Client: The target is the plasmid stabilization protein ParE from Verrucomicrobiaceae: MVYHRLVQADLDQAWHYYEDASAGLGDQFFAEFLEMIAAIQRHPQRWGFASRGRRLAQFKRFPYKKMLYRVEAERIKVLVVKHQKRRPSYGDGRY

The starting nanobody is: QVQLQESGGGLVQAGGSLRLSCAASGRTFIISAMGWFRQAPGKEREFVTAINTRSGSTNYADSVKGRFTISRDNAKNTAYLQMNSLKPEDTAVYYCAGSLSGLSTDPDSYLYWGQGTQVTVSS

Predicted structure:
């Protein structure tokens, strides 16, 4: 599992957003993120394609957040963690 | 957010020993592996060793196996790198790194990085 360099910022933004809404909610978001990356590692093709060879994983408890990832020959790459209402092109420059 | 801080670097004679420390602070519960990478001048950053913070499982690059030992104090959220039988080719900046997805030799698997500490082994 590898990560685009801007995913750290995506996760920090999400954490602050949820912590501002309610204390502890950001840590719960991170907990679901960790569960989702573990699920992707076990079953890389678990979620379907969105566009440009990327797969779209939607959070269950935090359904306004989405994760884009790509299955590469020897690794899985997390590209974007974004709000559902972001324009569809958000993070498309991430390689 | 997680911050990583290395310490313990310095100048040492060949055959000597050093112990590096990497202290993690902040939301440390998200870190599932802590690792060490090194970069010599003109070279790419290379994997040295890593430890899984839950299981204690370790991985070592072949070039350091038998000479270096990684360990972790879970209560202090600190990883240690014991470097024995040091060689001039071990001279590099040593970086601590944190992964969210377990052990890996790929630096792109590590989201969190320290600033690095210089290790210089003189002949």
């Amino acid at each position: 599992m590898v990560y685009h360099r801007l995913v750290q910022a995506d996760l920090d933004q999400a954490w602050h957003y949820y912590e501002d809404a309610s204390a502890g909610l950001g840590d719960q978001f991170f907990a679901e993120f960790l569960e989702m990356i573990a699920a992707i590692q076990r079953h890389p093709q678990r979620w379907g394609f969105a566009s440009r060879g990327r797969r779209l994983a939607q959070f269950k408890r935090f359904p306004y957040k989405k994760m884009l990832y790509r299955v590469e020959a020897e690794r899985i790459k997390v590209l974007v963690v974004k709000h559902q209402k972001r324009r569809p092109s958000y993070g498309d420059g991430r390689y | 957010q997680v911050q990583l801080q290395e310490s313990g670097g310095g100048l040492v004679q060949a055959g000597g020993s050093l112990r590096l420390s990497c202290a993690a602070s902040g939301r440390t519960f998200i870190i599932s592996a802590m690792g060490w990478f090194r970069q010599a001048p003109g070279k790419e950053r290379e994997f040295v060793t890593a430890i899984n913070t839950r299981s204690g499982s370790t991985n070592y690059a072949d070039s350091v196996k038998g000479r270096f030992t990684i360990s972790r104090d879970n209560a202090k959220n600190t990883a240690y790198l014991q470097m024995n039988s040091l060689k001039p080719e071990d001279t590099a900046v040593y970086y601590c790194a944190g992964s969210l997805s377990g052990l890996s030799t790929d630096p792109d698997s590590y989201l969190y990085w320290g600033q690095g500490t210089q290790v210089t082994v003189s002949s």

How does it sit?

Consultant: All structures and binding changes here come from computation, not measurement. Numbering runs sequentially along each chain. In the binder's CDR1, R27, F29 and I30 lie against the target's helices. In CDR3, L100, L111 and Y112 touch target F33, Y3 and Q8 respectively, while S101, D106, D108 and S109 meet the target's N-terminal stretch, M1 to Y3. Both aspartates also form salt bridges with target R75.

Client: What about L to N at position 100 with D to Y at position 106?

Consultant: This mutant is a far poorer predicted binder. It gives up the leucine against target F33 and a charge paired with target R75, and has no reliable pose.

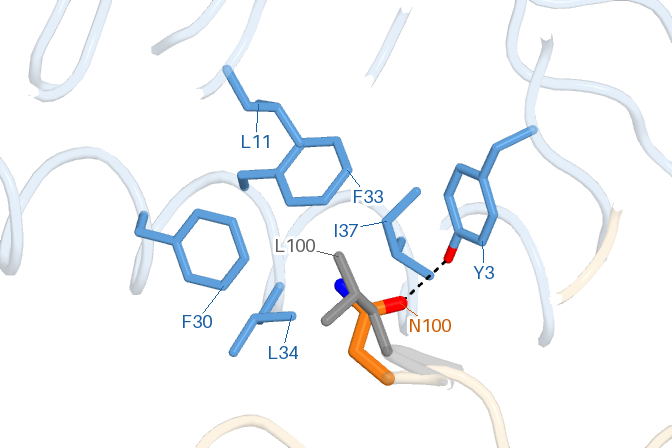
L to N at position 100 near target F33, with the old side chain gray, the new orange and target residues blue. These views use one predicted model apiece and draw its polar contacts as dashes; the text counts only contacts that most of the models share.

Client: And S to Y at position 101 with S to F at position 109?

Consultant: The pair is predicted to be very harmful. The serines hydrogen-bond to target Y3 and the M1 backbone. Rings may crowd that stretch, though the mutant's placement is uncertain.

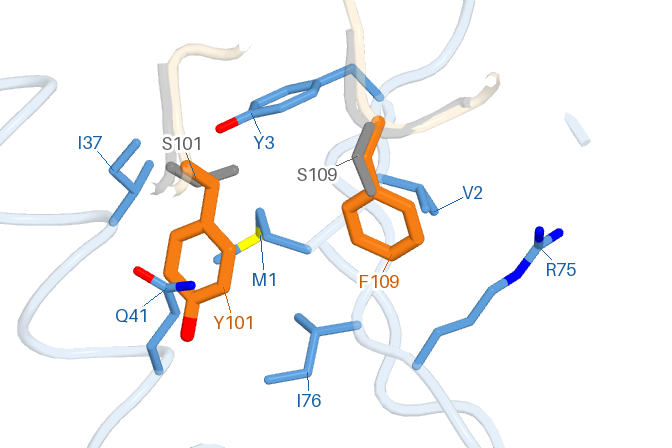
S to Y at position 101 and S to F at position 109, overlaid on the earlier pose near target M1 and Y3.

Client: What does S to Q at position 101 do alone?

Consultant: It is predicted to be helpful. Glutamine keeps the hydrogen bond to target Y3, adds one to Q41 and reaches I37, so its longer polar side chain seems to span a gap. This becomes the best design so far.

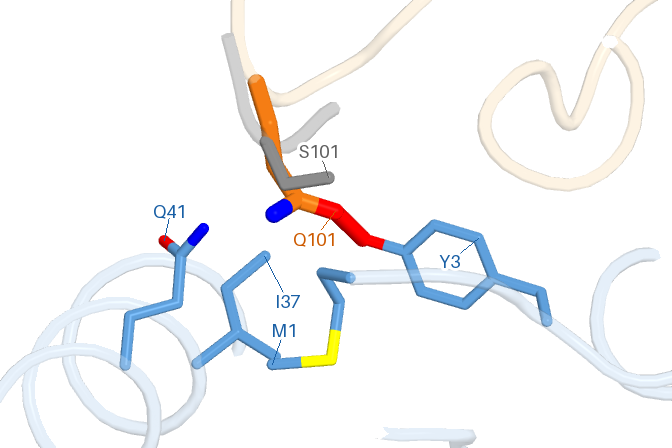
S to Q at position 101, near target Y3, I37 and Q41.

Client: Building on that, S to N at position 109 and L to F at position 111?

Consultant: This mutant is predicted to bind much more weakly. Binder L111 nestles against target Y3, V7 and Q8, where a ring might not fit, but without a dependable pose either mutation could be responsible.

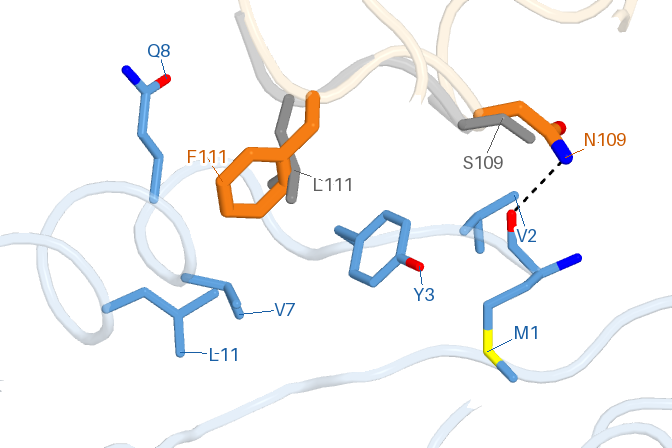
L to F at position 111 and S to N at position 109, near target M1, Y3 and V7.

Client: How about L to E at position 100 with D to N at position 108?

Consultant: Predicted binding is far weaker, with no clear pose. Charge replaces a leucine against the target's hydrophobic F33 and L34, while a partner of target R75 turns neutral. Both are plausibly costly.

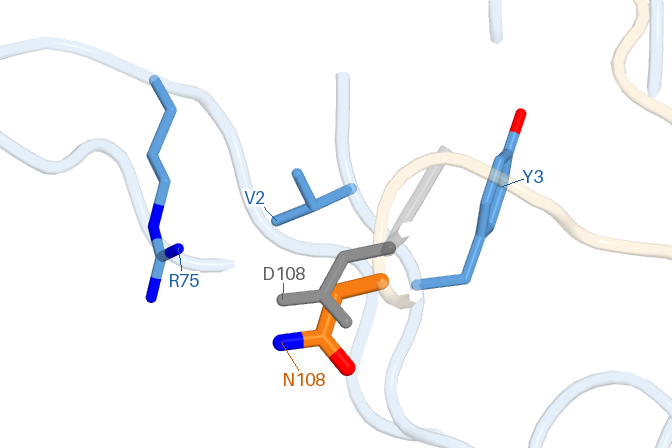
D to N at position 108, near target Y3 and R75.

Client: Take F to I at position 29, L to S at position 100, D to S at position 106 and S to T at position 109.

Consultant: Together they are predicted to be very harmful. No trustworthy pose emerges, although losing hydrophobic bulk beside target F33 and L34 may contribute.

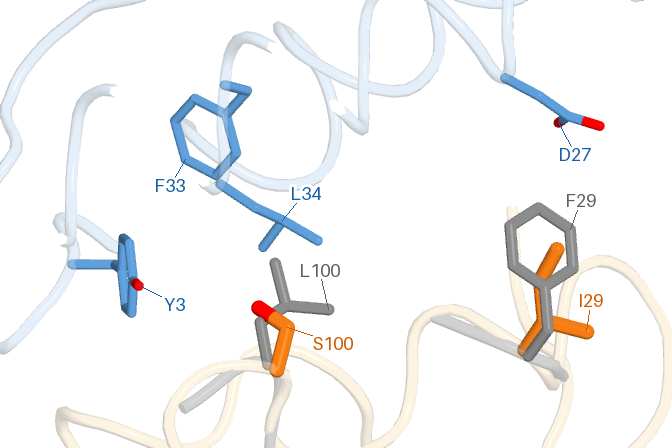
F to I at position 29 and L to S at position 100, overlaid on the earlier pose near target D27 and F33.

Client: And L to G at position 100, D to S at position 106, S to G at position 109 and L to I at position 111?

Consultant: That makes a much poorer predicted binder. Its placement is unresolved; the glycines remove side chains and might loosen CDR3.

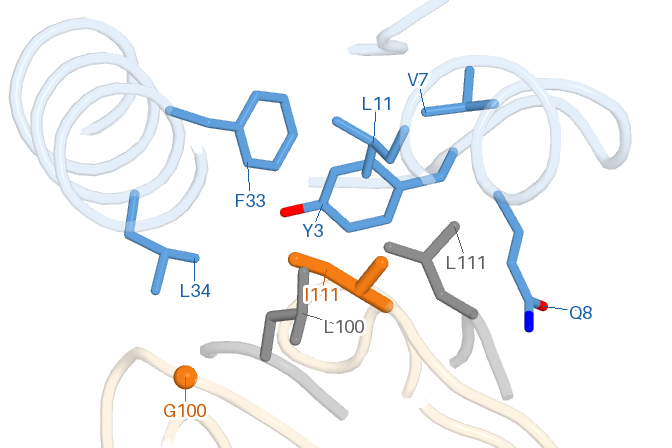
L to I at position 111 and L to G at position 100, near target Y3 and F33.

Client: What of F to V at position 29, D to E at position 106, S to T at position 109 and L to M at position 111?

Consultant: The mutant is predicted to bind far more weakly. Each mutation roughly preserves chemistry, suggesting shape matters, but there is no reliable pose to show where.

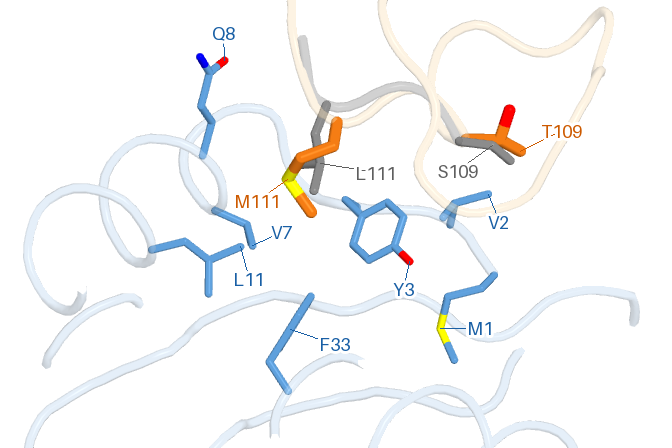
L to M at position 111 and S to T at position 109, near target M1, Y3 and V7.

Client: Just D to E at position 108?

Consultant: It is predicted to be harmless, without benefit. Glutamate keeps aspartate's contacts and adds a salt bridge to target K77, while binder F29 slips off target D27. The aspartate stays.

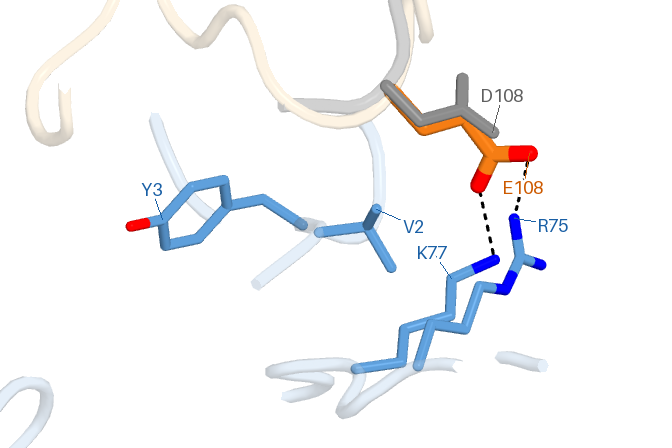
D to E at position 108, near target R75 and K77.

Client: And L to I at position 100?

Consultant: This mutant is predicted to bind more tightly and is carried forward. Isoleucine keeps target L34 and trades F33 for F30, although binder F29 loosens from target D27. Branching nearer the backbone may suit this hydrophobic patch.

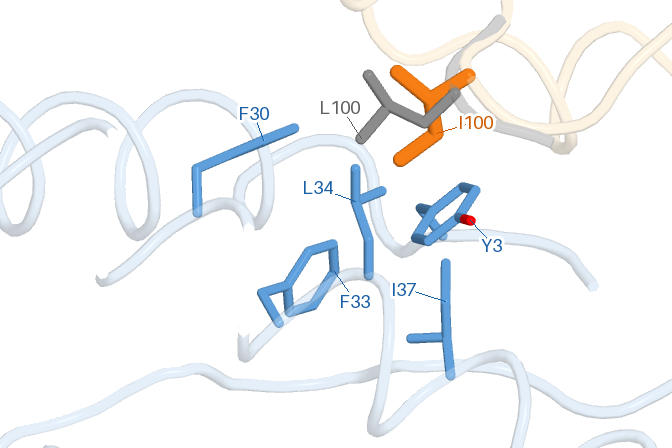
L to I at position 100, near target F30, F33 and L34.

Client: Consider F to Y at position 29, I to M at position 30, D to A at position 108 and S to I at position 109.

Consultant: The set is predicted to be harmful. Binder A108 keeps the backbone hydrogen bond to target Y3 but cannot pair with R75, and binder I109 loses the bond to target M1. New contacts elsewhere apparently don't compensate.

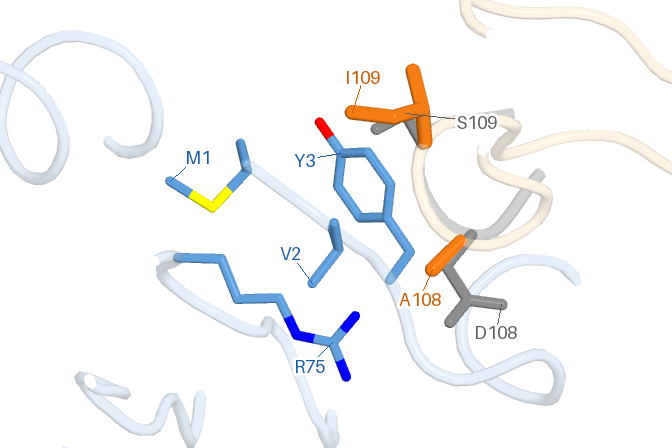
D to A at position 108 and S to I at position 109, near target M1 and R75.

Client: What about I to S at position 30, S to K at position 32, S to A at position 109 and Y to F at position 112?

Consultant: It is a better predicted binder, and all four mutations stay. Binder S30 touches target F30 and L34, and binder F112 moves from target Q8 to F30, a plausible aromatic partner. Binder A109 only grazes the target and K32 makes no lasting contact. No single mutation can take the credit.

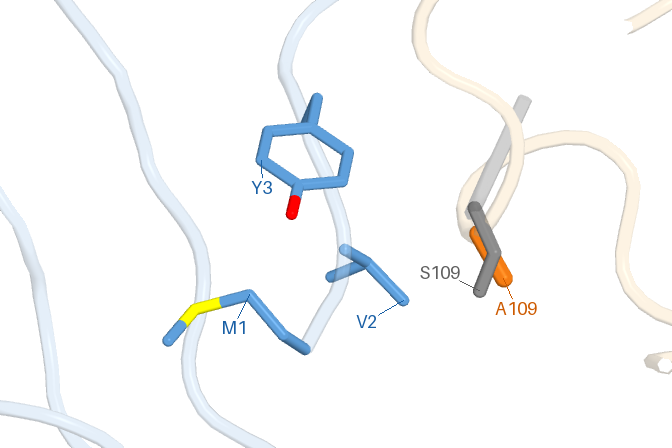
S to A at position 109, near target M1, V2 and Y3.

Client: In CDR2, S to T at position 57?

Consultant: Predicted binding is essentially unchanged. Neither residue steadily touches the target, and serine remains.

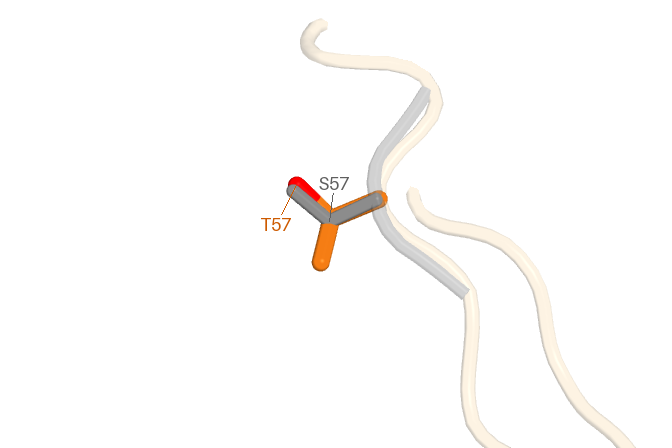
S to T at position 57, with no target residue close enough to draw.

Client: In CDR1, R to K at position 27 with S to L at position 30?

Consultant: The mutant is predicted to bind more weakly. Lysine lacks the salt bridge that arginine now makes with target D27. Leucine touches the same residues as serine, but binder I100 loses target Y3, L34 and I37, suggesting a disturbance that spreads to CDR3.

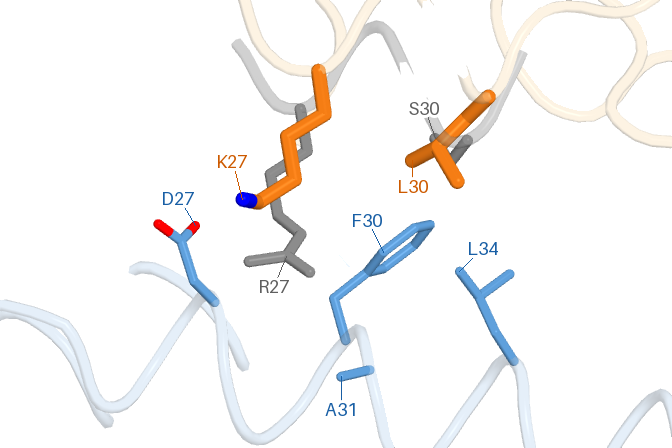
R to K at position 27 and S to L at position 30, near target D27, F30 and L34.

Client: And K to Y at position 32, R to K at position 54, D to E at position 108 and F to Y at position 112?

Consultant: That is a poorer predicted binder. Positions 32 and 54 make no steady contact. Binder E108 again reaches target K77, but Y112 only brushes the target, and binder I100 and L111 lose target I37 and F33 respectively. The lost packing may outweigh the added salt bridge.

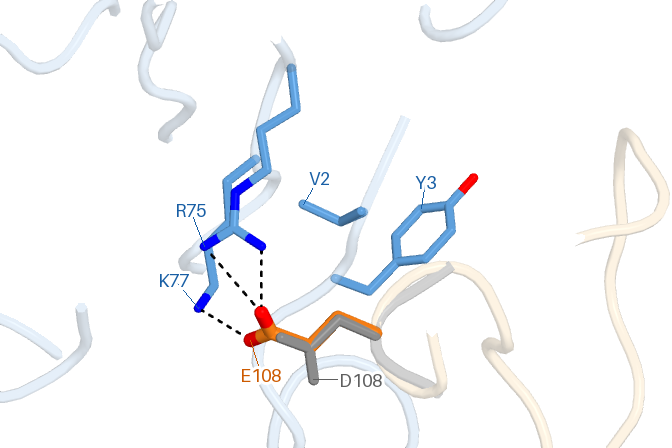
D to E at position 108, beside target Y3, R75 and K77.

Client: How does Y to R at position 110 fare with F to L at position 112?

Consultant: The pair is predicted to be very harmful. Binder F112 rests on target F30, while binder Y110 hardly meets target Y3. With no credible pose, the contacts don't explain so large a drop.

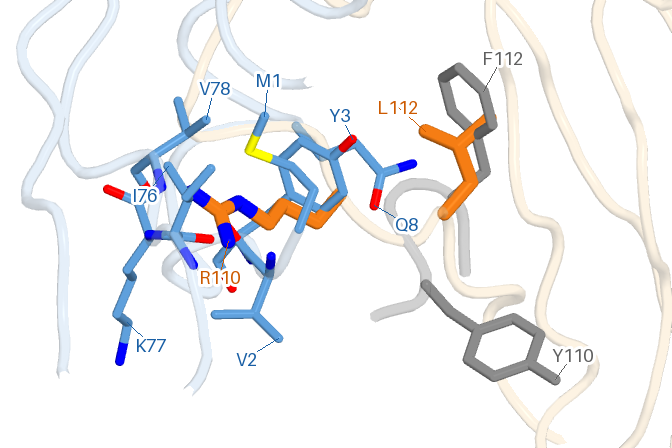
F to L at position 112 and Y to R at position 110, overlaid on the earlier pose near target Y3, Q8 and K77.

Client: And I to F at position 100 with F to T at position 112?

Consultant: Much weaker binding is predicted. Binder F100 touches target F30 and L34 but misses Y3 and I37, perhaps fitting less snugly. Binder T112 leaves target F30, and binder W113 loses its backbone hydrogen bond to target Q8.

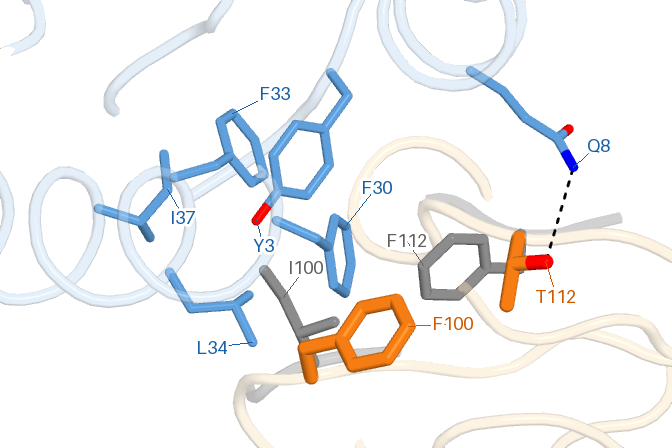
I to F at position 100 and F to T at position 112, near target Q8, F30 and L34.

Client: What about R to L at position 27 with D to G at position 106?

Consultant: They are predicted to be harmless, but aren't kept. Leucine still lies against target D27 and F30, hinting that arginine's salt bridge is dispensable. Binder D106 has little contact left to lose.

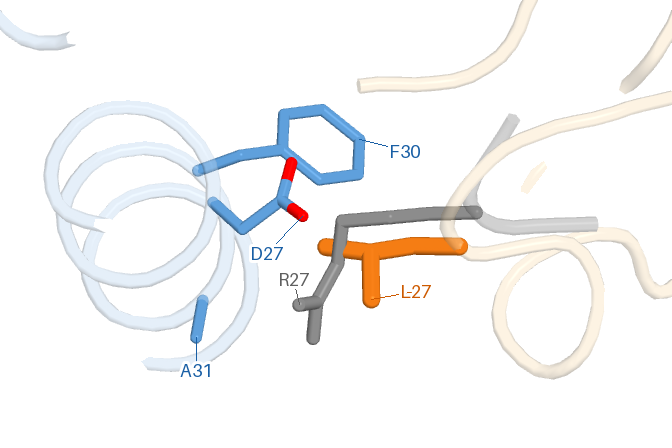
R to L at position 27, near target D27 and F30.

Client: And R to M at position 27 with F to L at position 112?

Consultant: This mutant is predicted to bind more tightly than the best design so far, and replaces it. Methionine gives up the salt bridge but covers target D27, F30 and A31. Binder L112 merely skims target Q8, while binder V2 settles on target F30 and binder Q101 on target Y3. Either mutation could drive the gain. Leucine being tolerated here casts suspicion on R110 in the earlier pair.

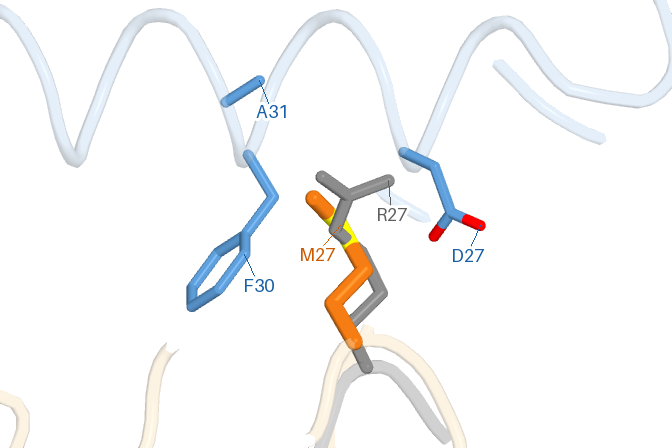
R to M at position 27, near target D27, F30 and A31.

Client: Which design comes out best overall?

Consultant: That one, a far better predicted binder than the start, with a confidently modelled interface: QVQLQESGGGLVQAGGSLRLSCAASGMTFSIKAMGWFRQAPGKEREFVTAINTRSGSTNYADSVKGRFTISRDNAKNTAYLQMNSLKPEDTAVYYCAGSIQGLSTDPDAYLLWGQGTQVTVSS

It carries M27, S30, K32, I100, Q101, A109 and L112.

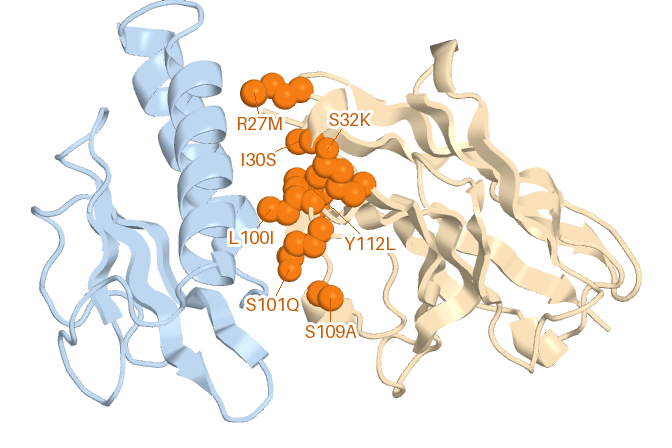
The final complex, with the target pale blue, the binder pale orange and side chains differing from the start as orange spheres.

Client: So what does this target want?

Consultant: The predictions favor a CDR3 with isoleucine at 100 against target Y3, L34 and I37, and glutamine at 101 reaching target Y3 and Q41. Single mutations support both. They also favor keeping binder L111 against target Y3, V7, L11 and F33, and an acidic residue at 108, whose backbone pairs with target Y3. Along the helices, binder M27 covers target F30 and A31, binder F29 and S30 meet target L34, and framework Q1, V2 and W113 add contacts.

The warnings are less certain because they come from combined mutations. The predictions lean against polar residues, glycine or a ring at 100, tyrosine at 101, anything larger than serine at 109, arginine at 110, and replacing the leucine at 111.